Client: The target is a DUF2442 domain-containing protein: MTSKKIIERLQKQNWFVKCETEHEVALVLNACVDAKISWSHGASASCLPDLLLLKKPLFIEQNTEHGCGLRWDDLEPFRIGKNCEDITDWFFEELRNE

The starting binder is a nanobody (VHH), numbered sequentially along its chain: QVQLQESGGGLVQAGGSLRLSCAASGSISNIIAMGWYRQAPGKEREFVAGISSSGNTNYADSVKGRFTISRDNAKNTVYLQMNSLKPEDTAVYYCAVLKQLGPAPGGRIGELENYWGQGTQVTVSS

Modelled complex:
């Protein structure tokens, strides 16, 4: 169960998490399930992206410049220089402290 | 556990074709993706092609238009048709499977685990 601290940060939007493994992808998406955040096209965050065999790192983001909901990219994040915070280290450290 | 049996590698001249196969057996329920990686000497293992349980496919840019991945769900087998082969395609090709290990409570994603085959050598001579 995702901590309130993590849920509150995810719900403030404009973040990304860099995932080096499919395990890390699942951790981020499960936190998004708990935070009630869906993919941009409406599917639950528990619906894994097709083709998780893609090259890593895989970036999962919620960026209001692209509308509501989650998106992913298997290339370097092209919007991280705007209002989107890299929360990667914080996110995984907070999970370990639970 | 998932066991993976690869076949179809070999030596082929540039411009030629090969078809790789990978059959999955054992605890094969909840396989959500299958695919191929390759590793050339002195290089890191790189993604080649993948196919999801829903049939969606993806390819590395270096193989798009030349390689085709397909799946036979009845046999739990994935295939890689490799056409217009080039010397730079020379590598050990590994079958890969992504499995979701059981359901998690509350509609969450269960543990994900990767399984790898032993590899099959593909050599493309100029």
């Amino acid at each position: 169960m995702t901590s309130k601290k993590i849920i509150e940060r995810l719900q403030k939007q404009n973040w990304f998490v860099k995932c080096e493994t499919e395990h890390e992808v699942a951790l981020v998406l499960n936190a998004c399930v708990d935070a009630k955040i869906s993919w941009s096209h409406g599917a639950s965050a528990s619906c894994l992206p097709d083709l998780l065999l893609l090259k890593k790192p895989l970036f999962i983001e919620q960026n209001t410049e692209h509308g509501c909901g989650l998106r992913w990219d298997d290339l370097e994040p092209f919007r991280i220089g705007k209002n989107c915070e890299d929360i990667t280290d914080w996110f995984f450290e907070e999970l370990r402290n639970e | 556990q998932v066991q993976l049996q690869e076949s179809g590698g070999g030596l082929v001249q540039a411009g030629g074709s090969l078809r790789l196969s990978c059959a999955a057996s054992g605890s094969i329920s909840n396989i959500i993706a299958m695919g191929w990686y390759r590793q050339a000497p002195g290089k890191e293992r790189e993604f080649v092609a993948g196919i999801s349980s829903s049939g969606n496919t993806n390819y590395a840019d270096s193989v798009k238009g030349r390689f085709t991945i397909s799946r036979d769900n009845a046999k739990n087998t994935v295939y890689l048709q490799m056409n217009s082969l080039k010397p730079e395609d020379t590598a050990v090709y590994y079958c890969a499977v992504l499995k979701q290990l059981g359901p998690a409570p509350g509609g969450r994603i269960g543990e994900l685990e990767n399984y790898w085959g032993q590899g099959t050598q593909v050599t493309v001579s100029s």

Where does it sit?

Consultant: Its CDR3 meets helical target residues, including Glu22, Ala26, Leu29, Asn30 and Asp34, while CDR1, CDR2 and the framework meet the target loop around Asp50 to Leu54. All structures and binding outcomes here are computed, not measured.

Client: Is N58I/I109F an improvement or a regression over the start?

Consultant: A predicted regression. The binder's Asn58 in CDR2 lies against target Leu51 and Leu54, while its Ile109 in CDR3 nestles among target Ala26, Leu29, Asn30, Ser46 and Leu48. A phenyl ring may be too bulky there, but the variant has no reliable pose to inspect.

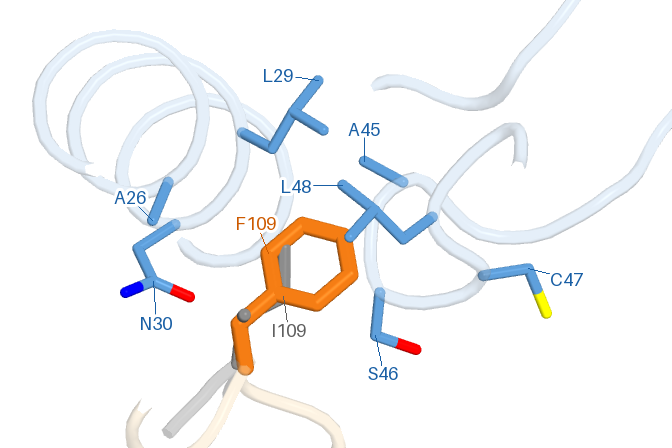
I109F near target Ala26, Leu29 and Leu48, with the old side chain gray, the new one orange and target residues blue. The close-ups each come from a single predicted structure, whose polar contacts are dashed; the text goes by what most predictions agree on, which may be fewer bonds.

Client: What happens to binding with I31V/G106S/I109F?

Consultant: Predicted binding decreases, and placement becomes uncertain. The binder's Ile31 in CDR1 has no lasting contact, and its Gly106 in CDR3 only grazes target Val33, so I suspect Phe109 again.

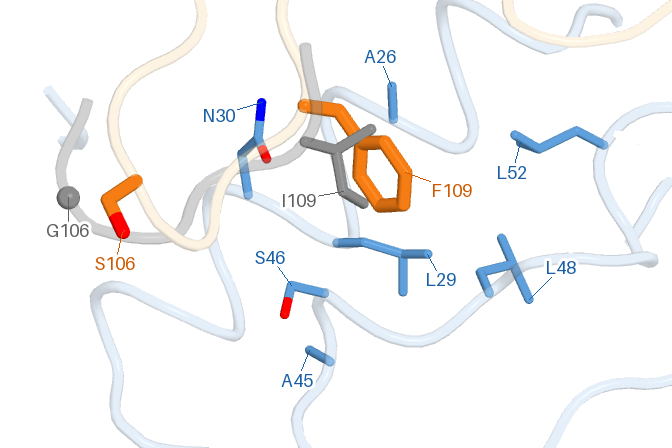
I109F and G106S with target Leu29, Asn30 and Ser46.

Client: Does R108F/I109T make the binder stick better?

Consultant: No, it is predicted to bind worse, with no clear pose. The binder's Arg108 in CDR3 rests on target Asn30 and forms a salt bridge with Asp34. Phenylalanine cannot pair with that charge, and threonine offers less hydrophobic surface than isoleucine.

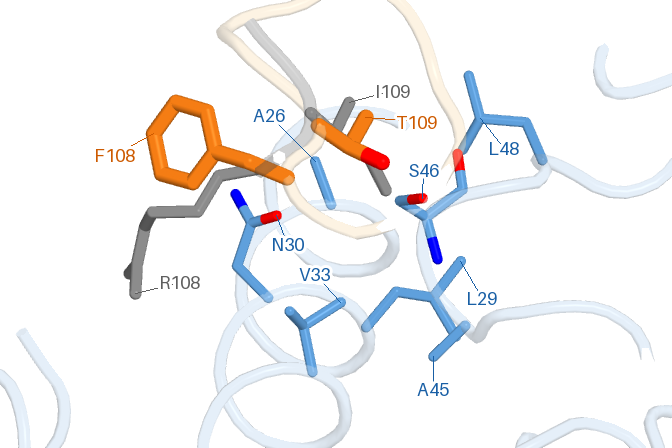
I109T and R108F laid onto the earlier pose, near target Leu29, Asn30 and Val33.

Client: Is L98H/R108Y expected to keep, gain or lose binding?

Consultant: Likely to lose it. The binder's Leu98 in CDR3 contacts target Glu22 and Leu52. Histidine makes that spot more polar, and tyrosine removes the charge facing target Asp34. Either could explain why the model cannot settle on a position.

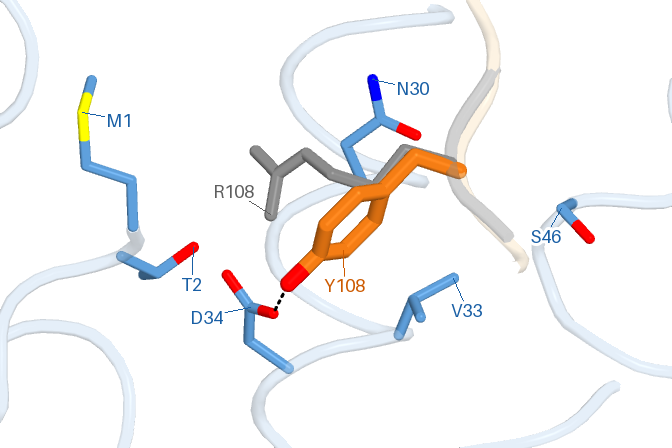
R108Y with target Asn30, Val33 and Asp34.

Client: Is R108F/L112F/N114H a step forward or back?

Consultant: A step back in the predictions. In CDR3, the binder's Leu112 leans on target Glu22 and its Asn114 hydrogen-bonds to it. Both change as the Arg108 charge goes, and without a dependable pose I cannot separate the effects.

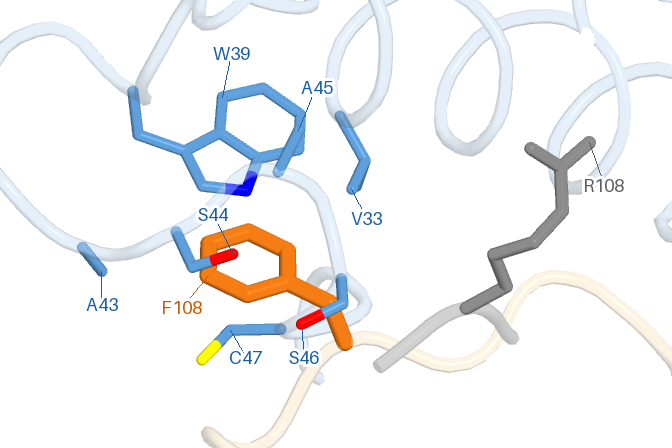
R108F laid onto the earlier pose, near target Val33, Trp39 and Ser46.

Client: Suppose I introduce G50F/I51M/L98F. What happens?

Consultant: Computed binding falls, and no convincing pose emerges. The binder's Gly50 and Ile51 in CDR2 have no regular target contact, but larger or differently shaped side chains could disturb that loop. Its Phe98 might also crowd target Glu22 and Leu52.

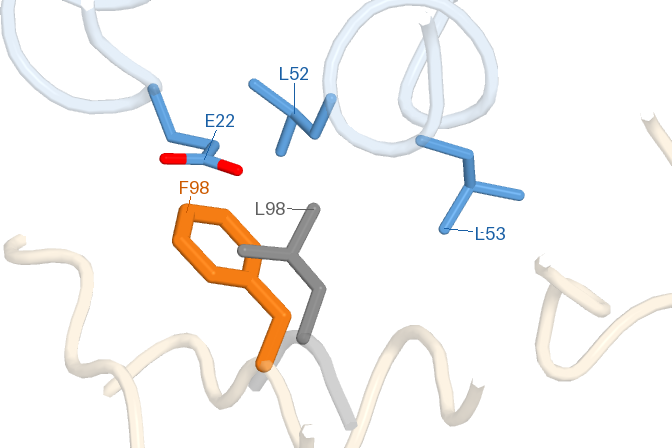
L98F with target Glu22, Leu52 and Leu53.

Client: Does N58D/G106T help it stick?

Consultant: Yes, predicted binding improves. The binder's Asp58 keeps asparagine's contact with target Leu51 and gives up Leu54, but forms a salt bridge with Lys55. Binder Tyr37, in the framework, gains a hydrogen bond to the target's Leu54 backbone, and binder Ser52 now meets target Leu51. Thr106 makes no lasting contact, so the charge pair is the likelier cause, though it is not isolated. Both mutations carry forward in the best design so far.

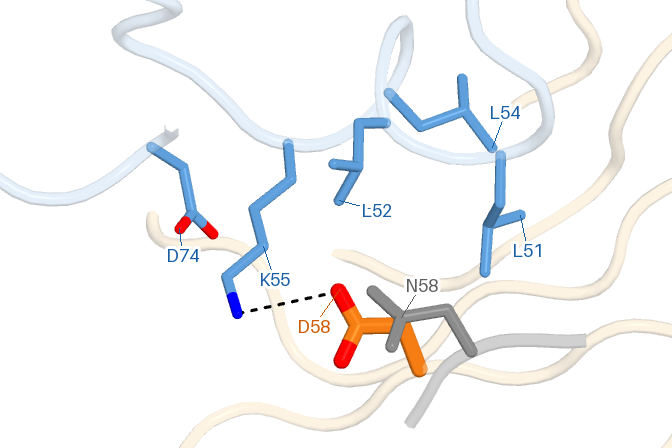
N58D with target Leu51, Leu54 and Lys55.

Client: Should R108S/I109F keep, gain or lose binding?

Consultant: It is likely to lose a great deal, and its placement is unresolved. Serine is short and uncharged, so it cannot replace the bridge to target Asp34, while phenylalanine may fit poorly between target Leu29 and Leu48.

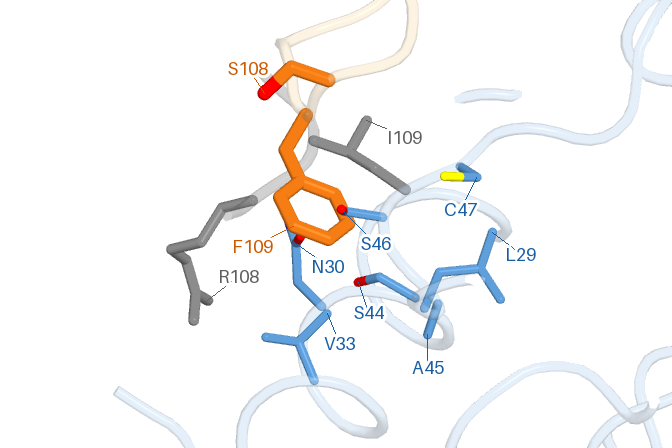
I109F and R108S laid onto the earlier pose, near target Leu29, Asn30 and Ser46.

Client: Is L98I/I109Q an improvement or a regression over the best design so far?

Consultant: A large predicted regression, without a trustworthy pose. The binder's Leu98 now lies against target Glu22 and Leu53, and isoleucine branches differently. Glutamine at binder position 109 would bring a polar amide into largely hydrophobic surroundings, which is plausibly costly.

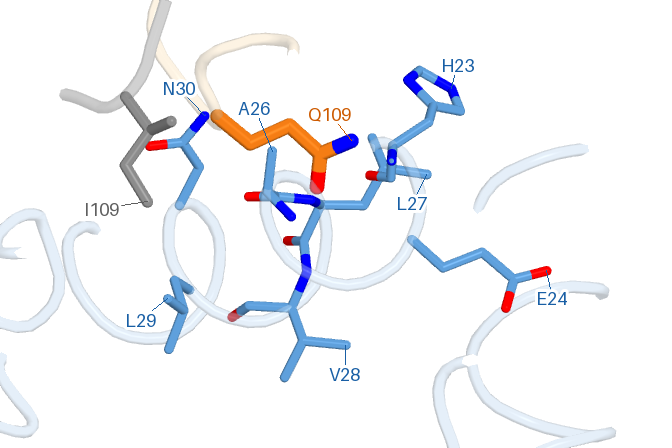
I109Q laid onto the earlier pose, near target Ala26, Leu29 and Asn30.

Client: What does R108H/L112V do to binding?

Consultant: Predicted binding decreases, leaving the pose in doubt. Histidine is shorter than arginine and mostly neutral, a poor partner for target Asp34. Valine may fall short of target Glu22 and Leu48, which the binder's Leu112 touches in the best design so far.

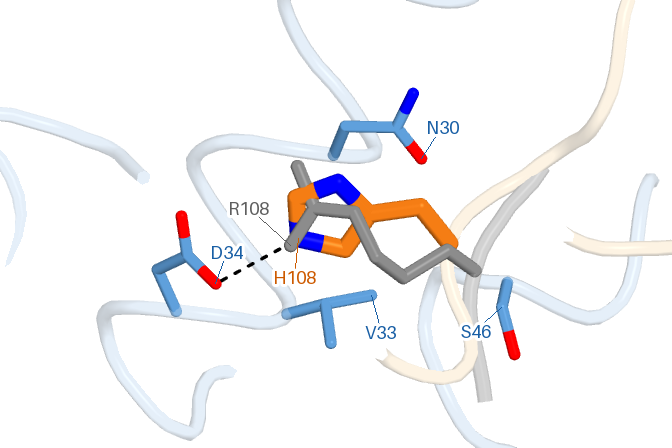
R108H with target Asn30, Val33 and Asp34.

Client: Would G50L/N56K make it hold more tightly?

Consultant: No, the modelled binding is worse. The binder's Asn56 in CDR2 hydrogen-bonds to target Asp50. Lysine offers the opposite charge to that aspartate but may overshoot it, and leucine adds bulk where binder Gly50 just brushes target Leu51. No firm pose confirms either idea.

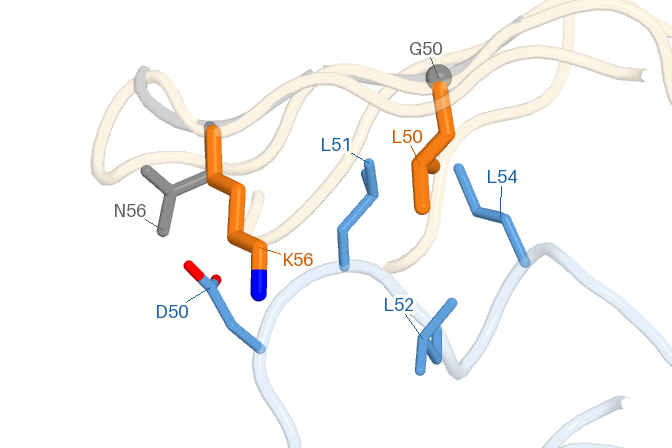
N56K and G50L laid onto the earlier pose, near target Asp50 and Leu51.

Client: Do you expect L98D/N114Y to keep, gain or lose binding?

Consultant: I expect a heavy loss, and the model cannot place it securely. The binder's Asp98 would put a negative charge beside target Glu22, while bulky tyrosine may disrupt the hydrogen bond that binder Asn114 makes to the same glutamate.

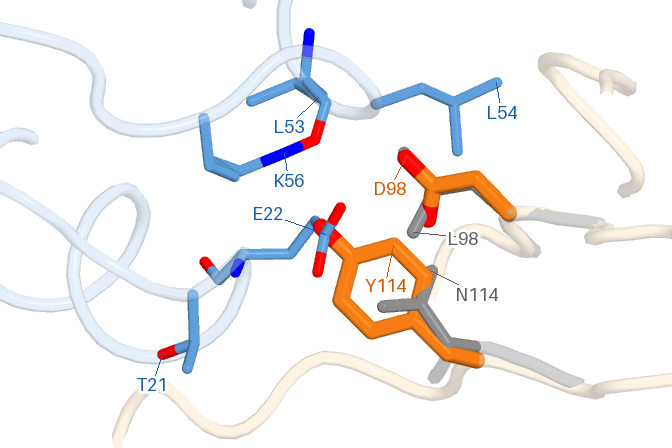
N114Y and L98D laid onto the earlier pose, near target Glu22 and Leu53.

Client: Is I51P/S54D better or worse than the best design so far?

Consultant: Worse, as predicted, with no settled pose. The binder's Ser54 in CDR2 hydrogen-bonds to target Asp50, which an aspartate would probably repel. Binder Ile51 only skims target Leu51, but proline there could distort the CDR2 backbone.

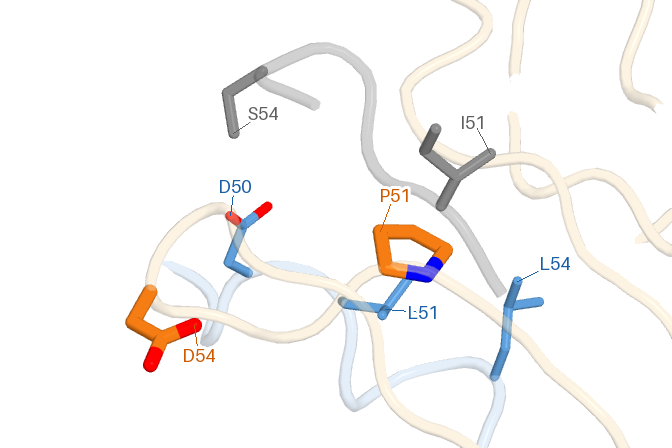
I51P and S54D laid onto the earlier pose, near target Asp50 and Leu51.

Client: If I introduce A33N/N114R, what happens?

Consultant: Predicted binding increases. In CDR1, the binder's Asn33 retains alanine's contact with target Leu54 and adds a hydrogen bond to the Leu52 backbone. Binder Arg114 replaces the hydrogen bond to target Glu22 with a salt bridge and also hydrogen-bonds to the Leu53 backbone. These gains apparently outweigh binder Ser52 and Asp58 losing touch with target Leu51. Both mutations join the best design so far.

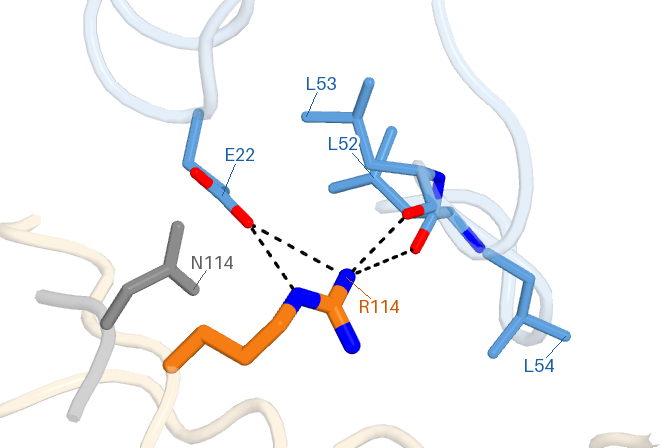
N114R with target Glu22, Leu52 and Leu53.

Client: Does I28L/S52G/S54F strengthen the hold?

Consultant: Yes, in the predictions it does. Binder Ser52 and Ser54 both give up side-chain hydrogen bonds to target Asp50, but Phe54 now lies against that residue and bonds to it through its own backbone. Binder Ser53 gains backbone and side-chain bonds to it, and Asn56 a backbone bond. Gly52 makes only light contact and may let CDR2 settle closer. Position 28 in CDR1 has no regular contact before or after. The mutations share the credit, and all carry forward.

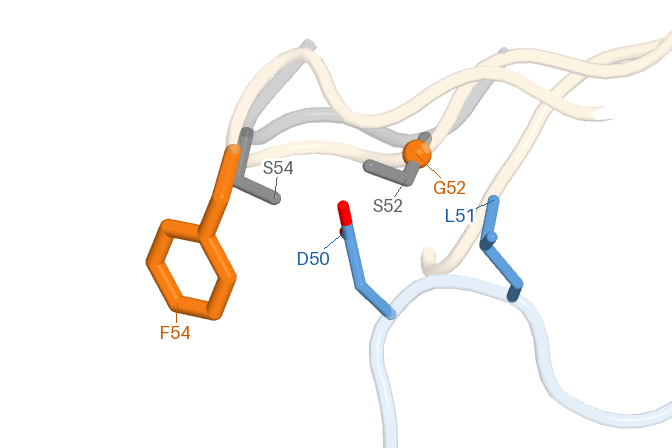
S52G and S54F with target Asp50 and Leu51.

Client: Is F54G/G107T/R108M likely to keep, gain or lose binding?

Consultant: Likely to lose it badly, and no pose stands out. The binder loses both the ring covering target Asp50 and the charge facing Asp34. Threonine also adds bulk where binder Gly107 in CDR3 grazes target Val33 and Ser46.

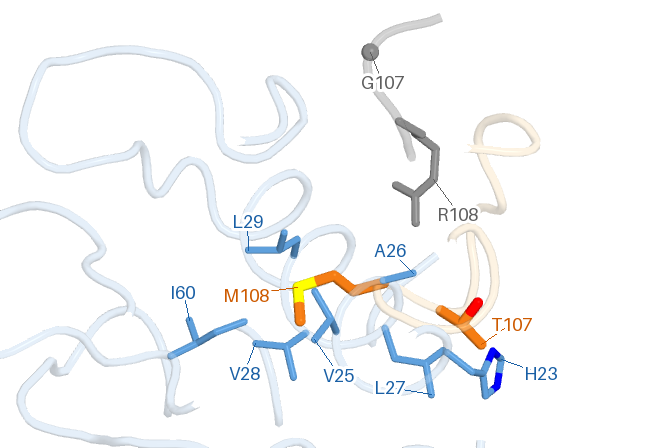
R108M and G107T laid onto the earlier pose, near target Ala26 and Leu29.

Client: Is T57S/R108D an improvement or a regression?

Consultant: A severe computed regression, with placement unclear. The binder's Thr57 in CDR2 has only slight contact with target Leu51, so the charge reversal looks more important: binder Asp108 would face target Asp34, replacing attraction with repulsion.

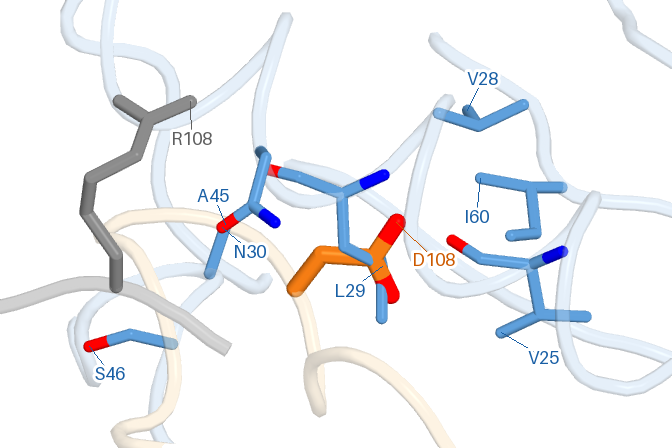
R108D laid onto the earlier pose, near target Leu29, Asn30 and Ser46.

Client: How does binding respond to L98F/R108K?

Consultant: Predicted binding decreases, and the binder adopts a different pose. Its residue 98 leaves target Glu22 and Leu53 for His66 and Gly67. Its Lys108 leaves target Asn30 and Asp34, resting on Trp72 and Asp73 and forming a salt bridge with Asp74. Keeping the positive charge does not preserve the original site, at least alongside Phe98.

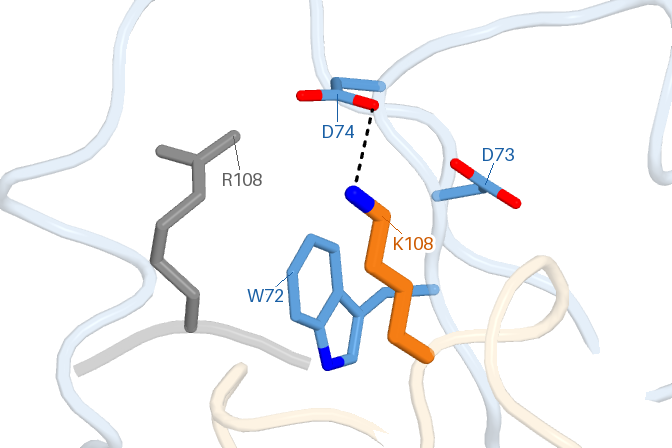
R108K with target Trp72, Asp73 and Asp74, the old binder laid onto the new pose.

Client: Which design comes out best overall?

Consultant: The one carrying I28L/A33N/S52G/S54F/N58D/G106T/N114R. It is predicted to bind far better than the start, with moderate confidence in its interface.

Its sequence is: QVQLQESGGGLVQAGGSLRLSCAASGSLSNIINMGWYRQAPGKEREFVAGIGSFGNTDYADSVKGRFTISRDNAKNTVYLQMNSLKPEDTAVYYCAVLKQLGPAPTGRIGELERYWGQGTQVTVSS

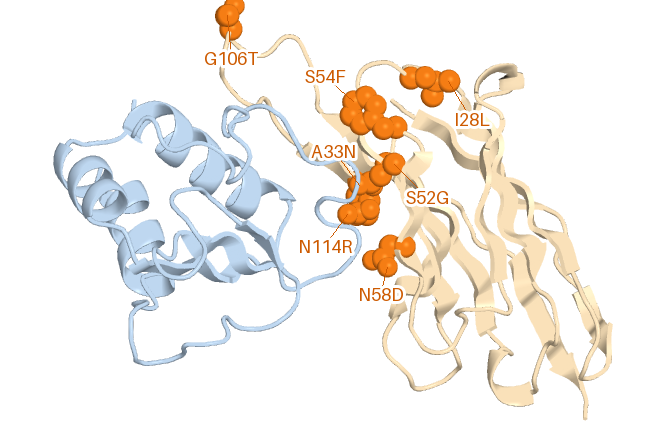
The final complex, with the target pale blue, the binder pale orange and side chains that differ from the start as orange spheres.

Client: What does this target want from a binder?

Consultant: The predictions favor complementary charges at the binder's positions 108, 114 and 58: arginine facing target Asp34, arginine facing Glu22, and aspartate facing Lys55. Binder Arg114 also lies near target Lys56, a possible drawback.

They favor aliphatic side chains in CDR3, with binder Ile109 among target Ala26, Leu29 and Leu48, and binder Leu98 and Leu112 beside target Glu22. Along the target loop, binder Asn33 and Tyr37 bond to the backbone, and framework Phe47 rests on target Leu54 and Lys55. Target Asp50 suits neutral hydrogen-bond donors from binder Ser53, Asn56 and the CDR2 backbone, with Phe54 alongside and a small residue at 52.

They disfavor replacing binder Arg108, Ile109 or Leu98, adding bulk at binder position 50, and placing acids opposite target Glu22, Asp34 or Asp50. Every mutation comes in combination, so each single-position preference remains an inference.